User: What surface does this minibinder cover on its target, the plasmid mobilization relaxosome protein MobC from Eubacteriales?

The target sequence is: MRKREKAVLFWMTPKEYEHLKKQASLSGMTISGLLRAAIRGQEIRPRPPENLAALLRQMSAMGNNINQIAKVANSSKFIRSEDIEEIQKMQDELWQDIKEL

The 76-residue starting binder is: MFHFNPDLSDKEKVKILKKIAPILDKLEVLKNKAQALSAKVKADPGNQEAAFKHLDVMLARFKLFYQFDDQMDKLQ

In silico complex, binder last:
């Protein structure tokens, strides 16, 4: 017995077909796979970009730095301006990367 | 390889996206506030009051970055 028993036929313009092929190629999916993903309400995207993985690593590194600086600041009542500038640079880069998603 | 959540309805997706929008708005506001405090600290590096306010803004920004990531993870 076939796992998929229902078929649908529809026509599209050449322009629509070229766009569908392009999206399938960019996502690394077959056309059938792309259409199944759309039916399931899945987001059709290229492979997760390297900068998304880098964003998650930056957030982890930033969390460690902020917690360390906050701990020292609370105990010593002093903050080095260099430490603050480093964290702000990291946060500004992270924000810029998020806007480019 | 794409990560999908096939159990997530369109209504649930819209609900999550509506939570993301104000997080991004707050991040923009806090970016501007952080820039203003950075300028204040650069003009007076010994101003510890401004430095602690700047740290507080950065802690708030960090919380919002996590909230953004948490909502994005629910979409995936």
């Amino acid at each position: 017995m076939r796992k998929r028993e229902k078929a649908v036929l529809f026509w599209m313009t050449p322009k629509e077909y070229e766009h569908l092929k392009k999206q399938a190629s960019l996502s690394g999916m077959t056309i059938s796979g792309l259409l199944r993903a759309a039916i399931r309400g899945q987001e059709i995207r290229p492979r997760p970009p390297e900068n998304l993985a880098a964003l998650l690593r930056q957030m982890s590194a930033m969390g460690n730095n902020i917690n360390q600086i906050a701990k020292v600041a609370n105990s010593s009542k002093f903050i080095r301006s260099e430490d603050i500038e480093e964290i702000q640079k990291m946060q500004d880069e992270l924000w810029q990367d998020i806007k480019e998603l | 390889m794409f990560h999908f959540n096939p159990d997530l309805s369109d209504k649930e997706k819209v609900k999550i996206l509506k939570k993301i929008a104000p997080i991004l708005d707050k991040l923009e506001v806090l970016k501007n506030k952080a820039q203003a405090l950075s300028a204040k600290v650069k003009a007076d590096p010994g101003n510890q009051e401004a430095a602690f306010k700047h740290l507080d803004v950065m802690l708030a920004r960090f919380k919002l970055f996590y909230q953004f990531d948490d909502q994005m993870d629910k979409l995936q």

Advisor: It covers a mostly helical, largely hydrophobic surface. At one end is a loop carrying the target's F78 and I79, in the middle are its polar Q88, Q91 and D92, and at the other end are its M59, W95 and I98. The binder's second helix runs along this surface, while its first helix mainly meets target W95. Everything said here about structures and binding is computed, not measured.

User: What does the first trial, L55M in the second helix, do?

Advisor: Predicted binding is reduced. Binder L55 rests against target A70 and I79, and with methionine there is no reliable placement of the binder. Branched leucine may fit this spot better than a longer, more flexible chain. The start remains the running best.

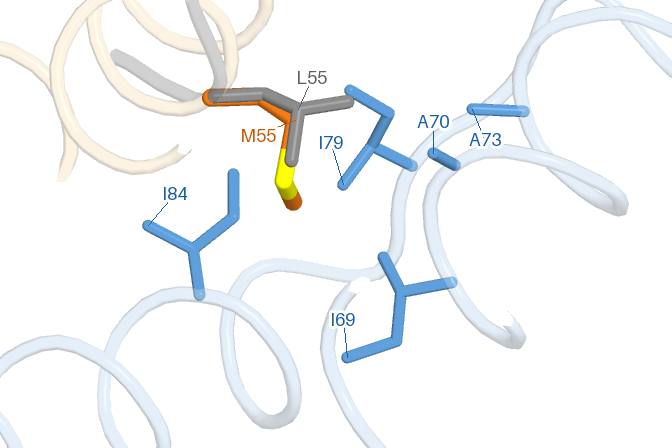
L55M laid onto the earlier pose, with the old side chain gray, the new one orange and target I69, A70, A73, I79 and I84 blue. In every panel, a dashed line is a polar contact in that particular model; only those that persist from model to model count as bonds in the text.

User: And K31I, in the first helix?

Advisor: It scores below the start and is dropped. Binder K31 lies against target W95, whereas the variant's binding position is uncertain. Lysine's long carbon chain can drape over an aromatic ring, which the shorter, branched isoleucine may be unable to copy.

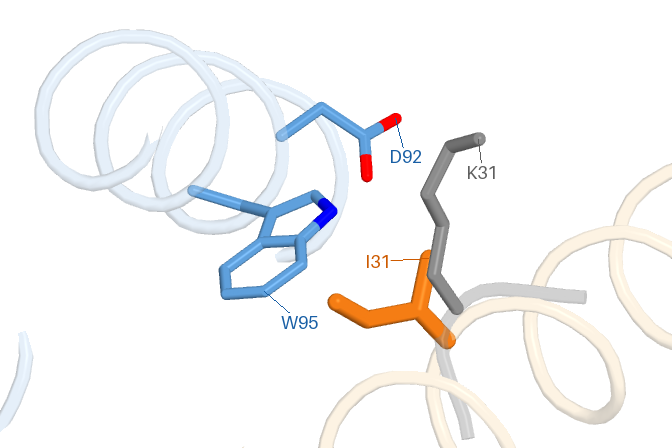
K31I laid onto the earlier pose, beside target D92 and W95.

User: What about F62Q, in the second helix?

Advisor: Predicted affinity increases. The phenylalanine touches target M62, G63 and I66. Glutamine keeps G63 and I66 and adds hydrogen bonds to the target's Q91 and the backbone of its M59. Elsewhere, binder E28 gains a salt bridge to target K99, and binder L59 reaches target A70. The amide probably satisfies polar groups that a ring cannot. F62Q is carried forward.

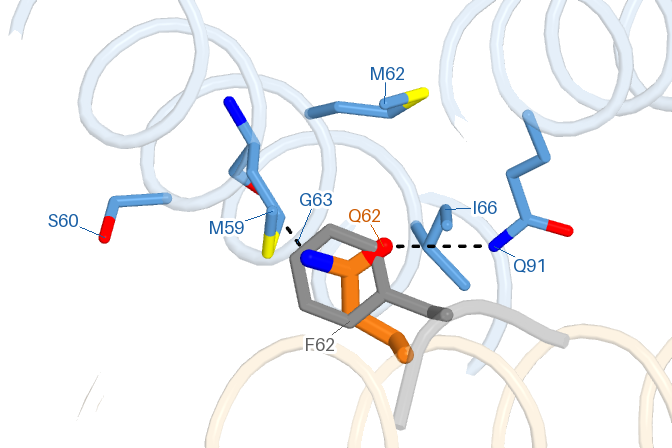
F62Q with target M59, S60, M62, G63, I66 and Q91.

User: How does Y66Q, one turn along, compare with that?

Advisor: Predicted binding is essentially unchanged. The tyrosine only grazes target M59, S60 and G63, and glutamine finds no lasting partner, so there seems little to lose. The running best keeps Y66.

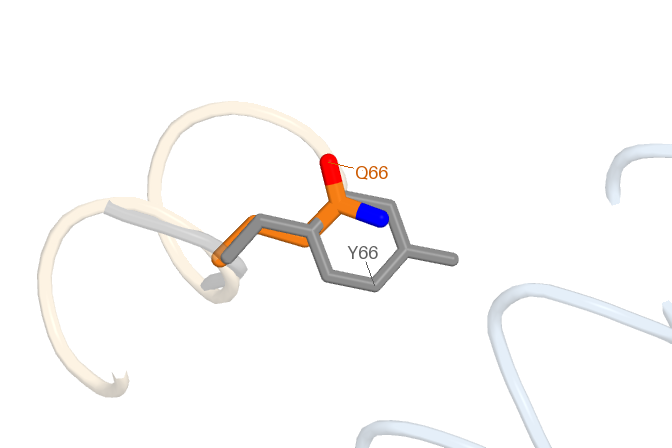
Y66Q, with the old binder laid onto the new pose and no target residue near enough to draw.

User: What happens with E28D, in the first helix?

Advisor: It scores about level with the running best, so E28 stays. Glutamate makes a hydrogen bond to target W95 and a salt bridge to target K99, while the shorter aspartate simply leans on W95. Binder K31 also ceases to sit near the similarly positive target K99, so relieved repulsion may offset the lost bonds.

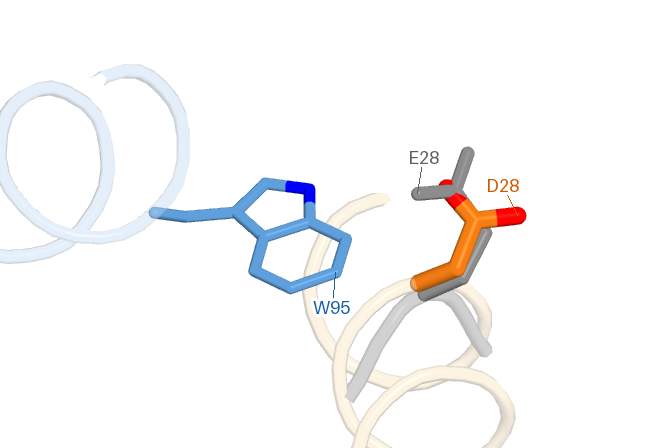
E28D beside target W95, with the old binder laid onto the new pose.

User: And M58A, in the second helix?

Advisor: This change is predicted to stabilize the complex. Methionine presses against target I84, I87, Q88 and Q91, and alanine retains only the backbone hydrogen bond to Q91. Binder Q62 also loses target I66. However, in the first helix, binder S38 now meets target Q88, and binder V41 meets target S81 and I84. Removing bulk plausibly lets that helix settle closer. M58A joins F62Q in the running best.

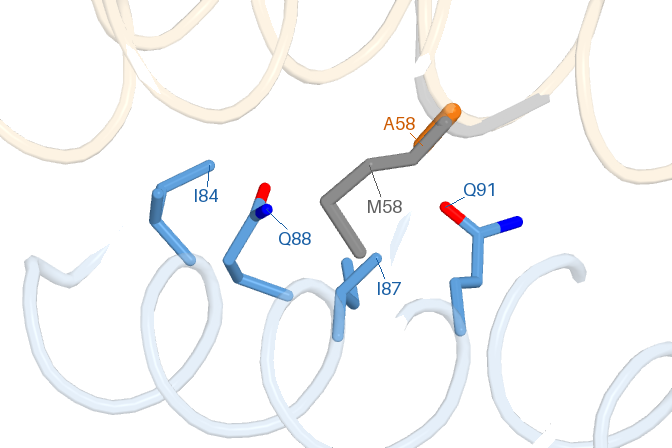
M58A with target I84, I87, Q88 and Q91.

User: What does F2Y do, in the loop near the binder's N-terminus?

Advisor: Computed binding stays about the same. Phenylalanine touches target L52 and L101, while tyrosine meets target P48 instead. A loop position may be adaptable enough to trade one contact for another. The change is not kept.

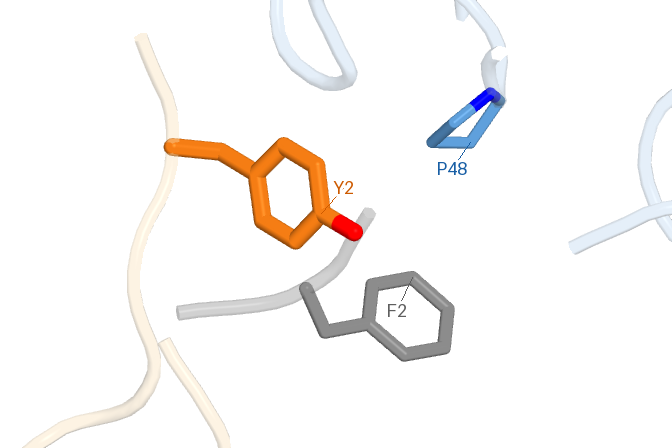
F2Y beside target P48, with the old binder laid onto the new pose.

User: How about S38N, in the first helix?

Advisor: Predicted affinity holds steady. Both small polar side chains sit against target Q88, and the amide adds no new interaction. Serine stays.

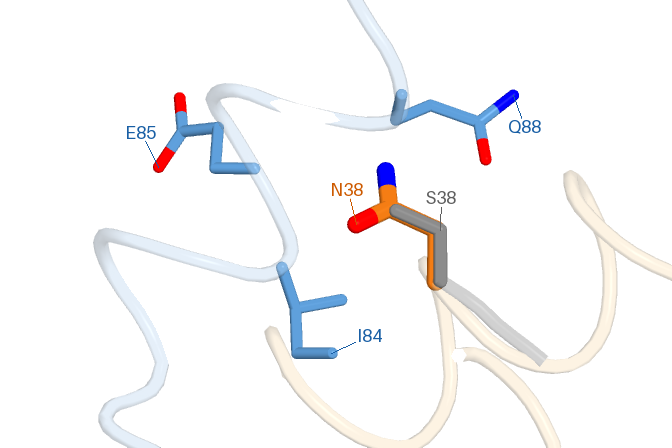
S38N with target I84, E85 and Q88.

User: And L59K, in the second helix?

Advisor: It scores roughly the same as the running best and is set aside. Leucine rests on target I66, whereas lysine only brushes target I66 and A70. Meanwhile binder P45 picks up target S81 and binder Q62 regains target I66, which may compensate.

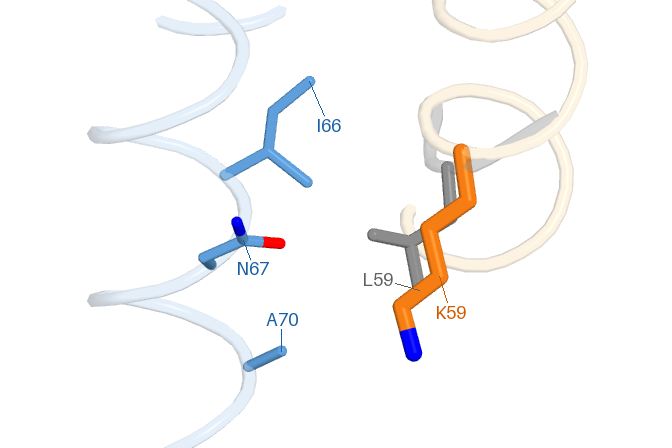
L59K with target I66, N67 and A70.

User: What comes of K42R, in the first helix?

Advisor: Predicted binding is about unchanged, so K42 remains. Lysine hardly reaches target E85, and arginine forms a salt bridge with it. Charge pairs exposed to water often yield little net benefit, which could be the case here.

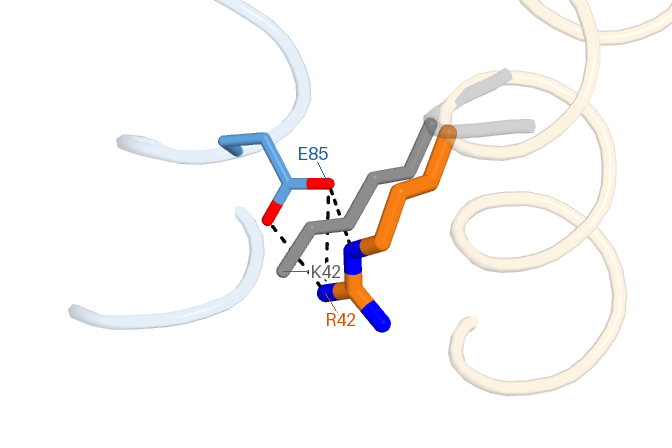
K42R with target E85.

User: What about L59M?

Advisor: Computed binding hardly moves, and leucine stays. Like lysine, methionine only skims target I66 and A70, with the same added contacts from binder P45 and Q62. Since charged and hydrophobic replacements fare alike, leucine's contact with target I66 appears dispensable.

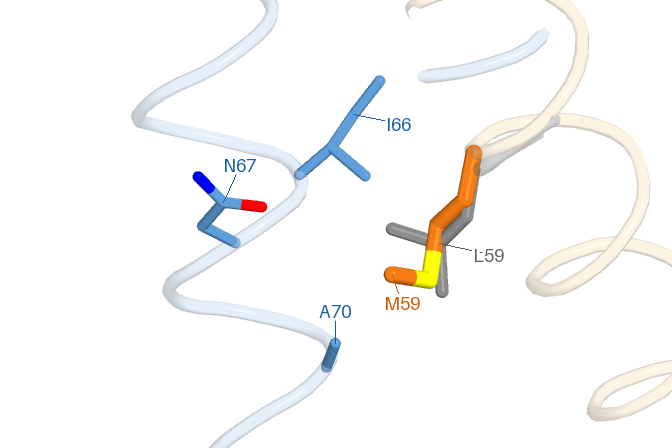
L59M with target I66, N67 and A70.

User: How does A58Y fare?

Advisor: It scores far below the running best and is dropped. With alanine, the binder's backbone bonds to target Q91, but with tyrosine no dependable bound arrangement emerges. The large ring probably crowds the target helix, consistent with alanine also scoring above methionine.

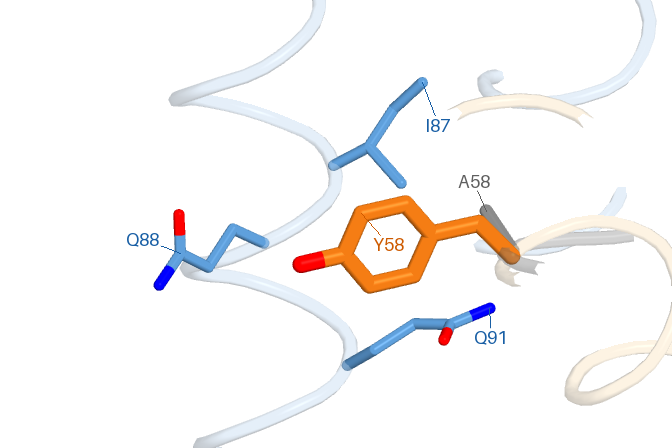
A58Y with target I87, Q88 and Q91.

User: And A34S, in the first helix?

Advisor: Predicted affinity is much the same. Alanine just grazes target Q88, and serine forms a hydrogen bond with it. Binder P45 gains target S81, but binder H54 loses its packing against target Q88, so the effects may cancel. The running best keeps alanine.

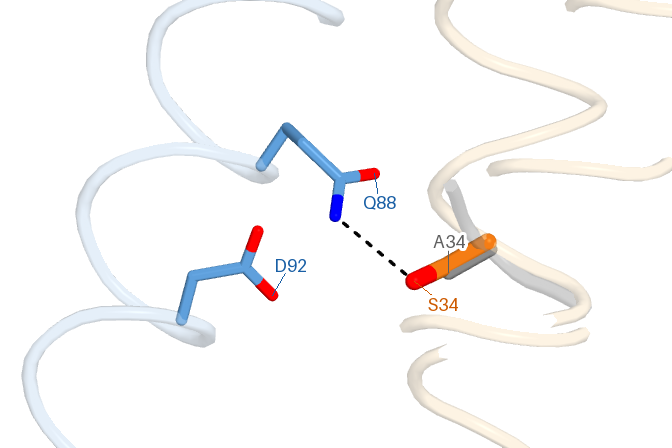
A34S with target Q88 and D92.

User: What does D69F do, toward the end of the second helix?

Advisor: Computed binding goes up. Aspartate places a charge against target L56 and M59. Phenylalanine keeps those neighbours and extends to target L52, L55, L94 and I98. The likely reason is that a nonpolar ring fills this hydrophobic patch and avoids the cost of drawing a carboxylate out of water. D69F is carried forward with F62Q and M58A.

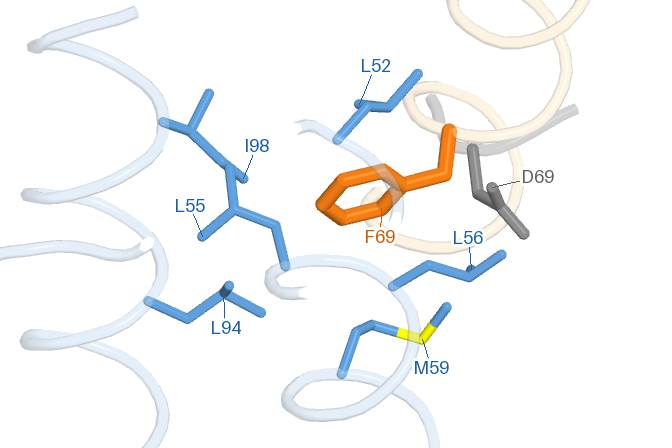
D69F with target L52, L55, L56, M59, L94 and I98.

User: What does Y66Q do in this new background?

Advisor: Predicted binding is again about unchanged. Tyrosine now rests on target M59, and glutamine makes only glancing contact with it. That packing apparently contributes little, and the change is not adopted.

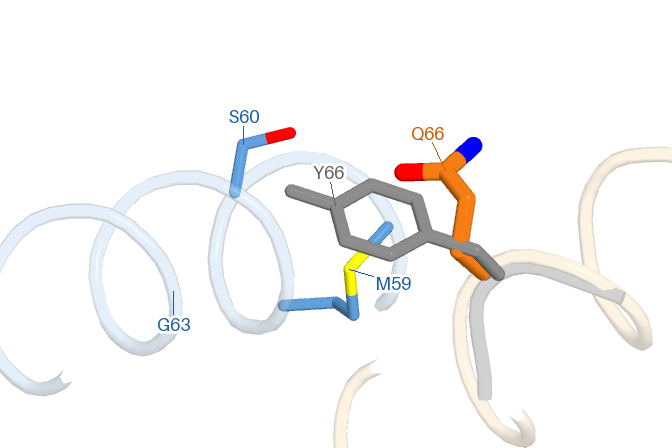
Y66Q with target M59, S60 and G63.

User: How about A58P?

Advisor: It is predicted to destabilize the complex greatly, so alanine stays. Proline keeps the backbone hydrogen bond to target Q91 and touches target I87. Binder S38 gains a hydrogen bond to target E85, and binder F68 meets target W95. However, binder E28 loses its hydrogen bond to W95, and binder K31 leaves both W95 and target K99. These contacts alone do not explain so large a drop. Proline lacks the backbone NH that a helix relies on, so it probably distorts the second helix.

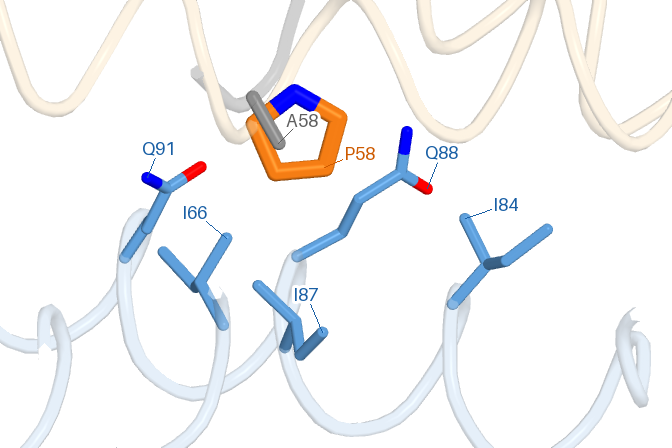
A58P with target I66, I84, I87, Q88 and Q91.

User: And F52P, early in the second helix?

Advisor: Predicted affinity decreases, and the change is dropped. Phenylalanine spreads across target A73, K77, F78 and I79, while proline reaches only I79. Lost coverage of the target loop and strain in the binder helix may both contribute, and this trial cannot separate them.

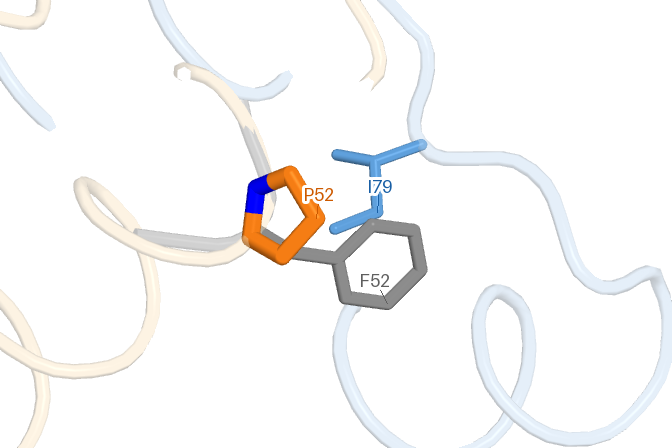
F52P beside target I79, with the old binder laid onto the new pose.

User: Which design is best overall?

Advisor: The one combining F62Q, M58A and D69F, which scores far above the start and has a confidently predicted interface.

Its sequence is: MFHFNPDLSDKEKVKILKKIAPILDKLEVLKNKAQALSAKVKADPGNQEAAFKHLDVALARQKLFYQFFDQMDKLQ

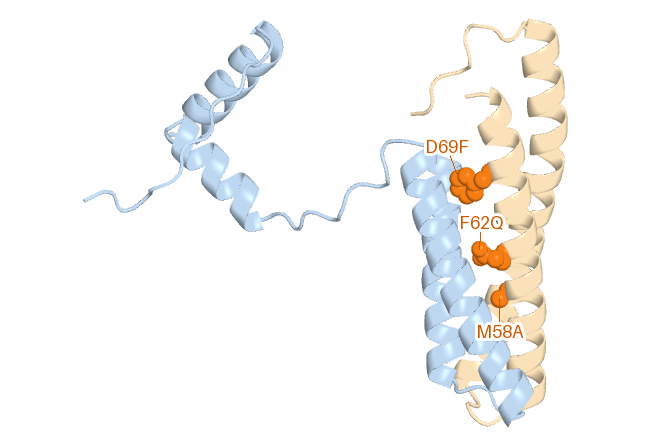
The whole final complex, with the target pale blue, the binder pale orange and the side chains that differ from the start as orange spheres.

User: So what does this target want from a binder?

Advisor: The predictions favor a helix that matches each region it crosses. That means a large hydrophobic side chain at binder position 69 for the patch around target L55, L56 and L94, and a hydrogen-bonding glutamine at 62 for target Q91 and the M59 backbone. At 58, they favor a small, helix-friendly alanine.

They also favor keeping the binder's aromatic F52 and branched L55 by the target loop, and its long K31 against target W95. In the model, binder F65 and F68 add hydrophobic packing, H54 bonds to target Q88 and R61 pairs with target D92, though no trial tests those positions.

Binder positions 2, 28, 34, 38, 42, 59 and 66 tolerate the changes tried, but even an added hydrogen bond or salt bridge there brings no clear predicted gain. The predictions argue against bulk at 58, proline at 52 or 58, methionine at 55, isoleucine at 31 and a negative charge at 69.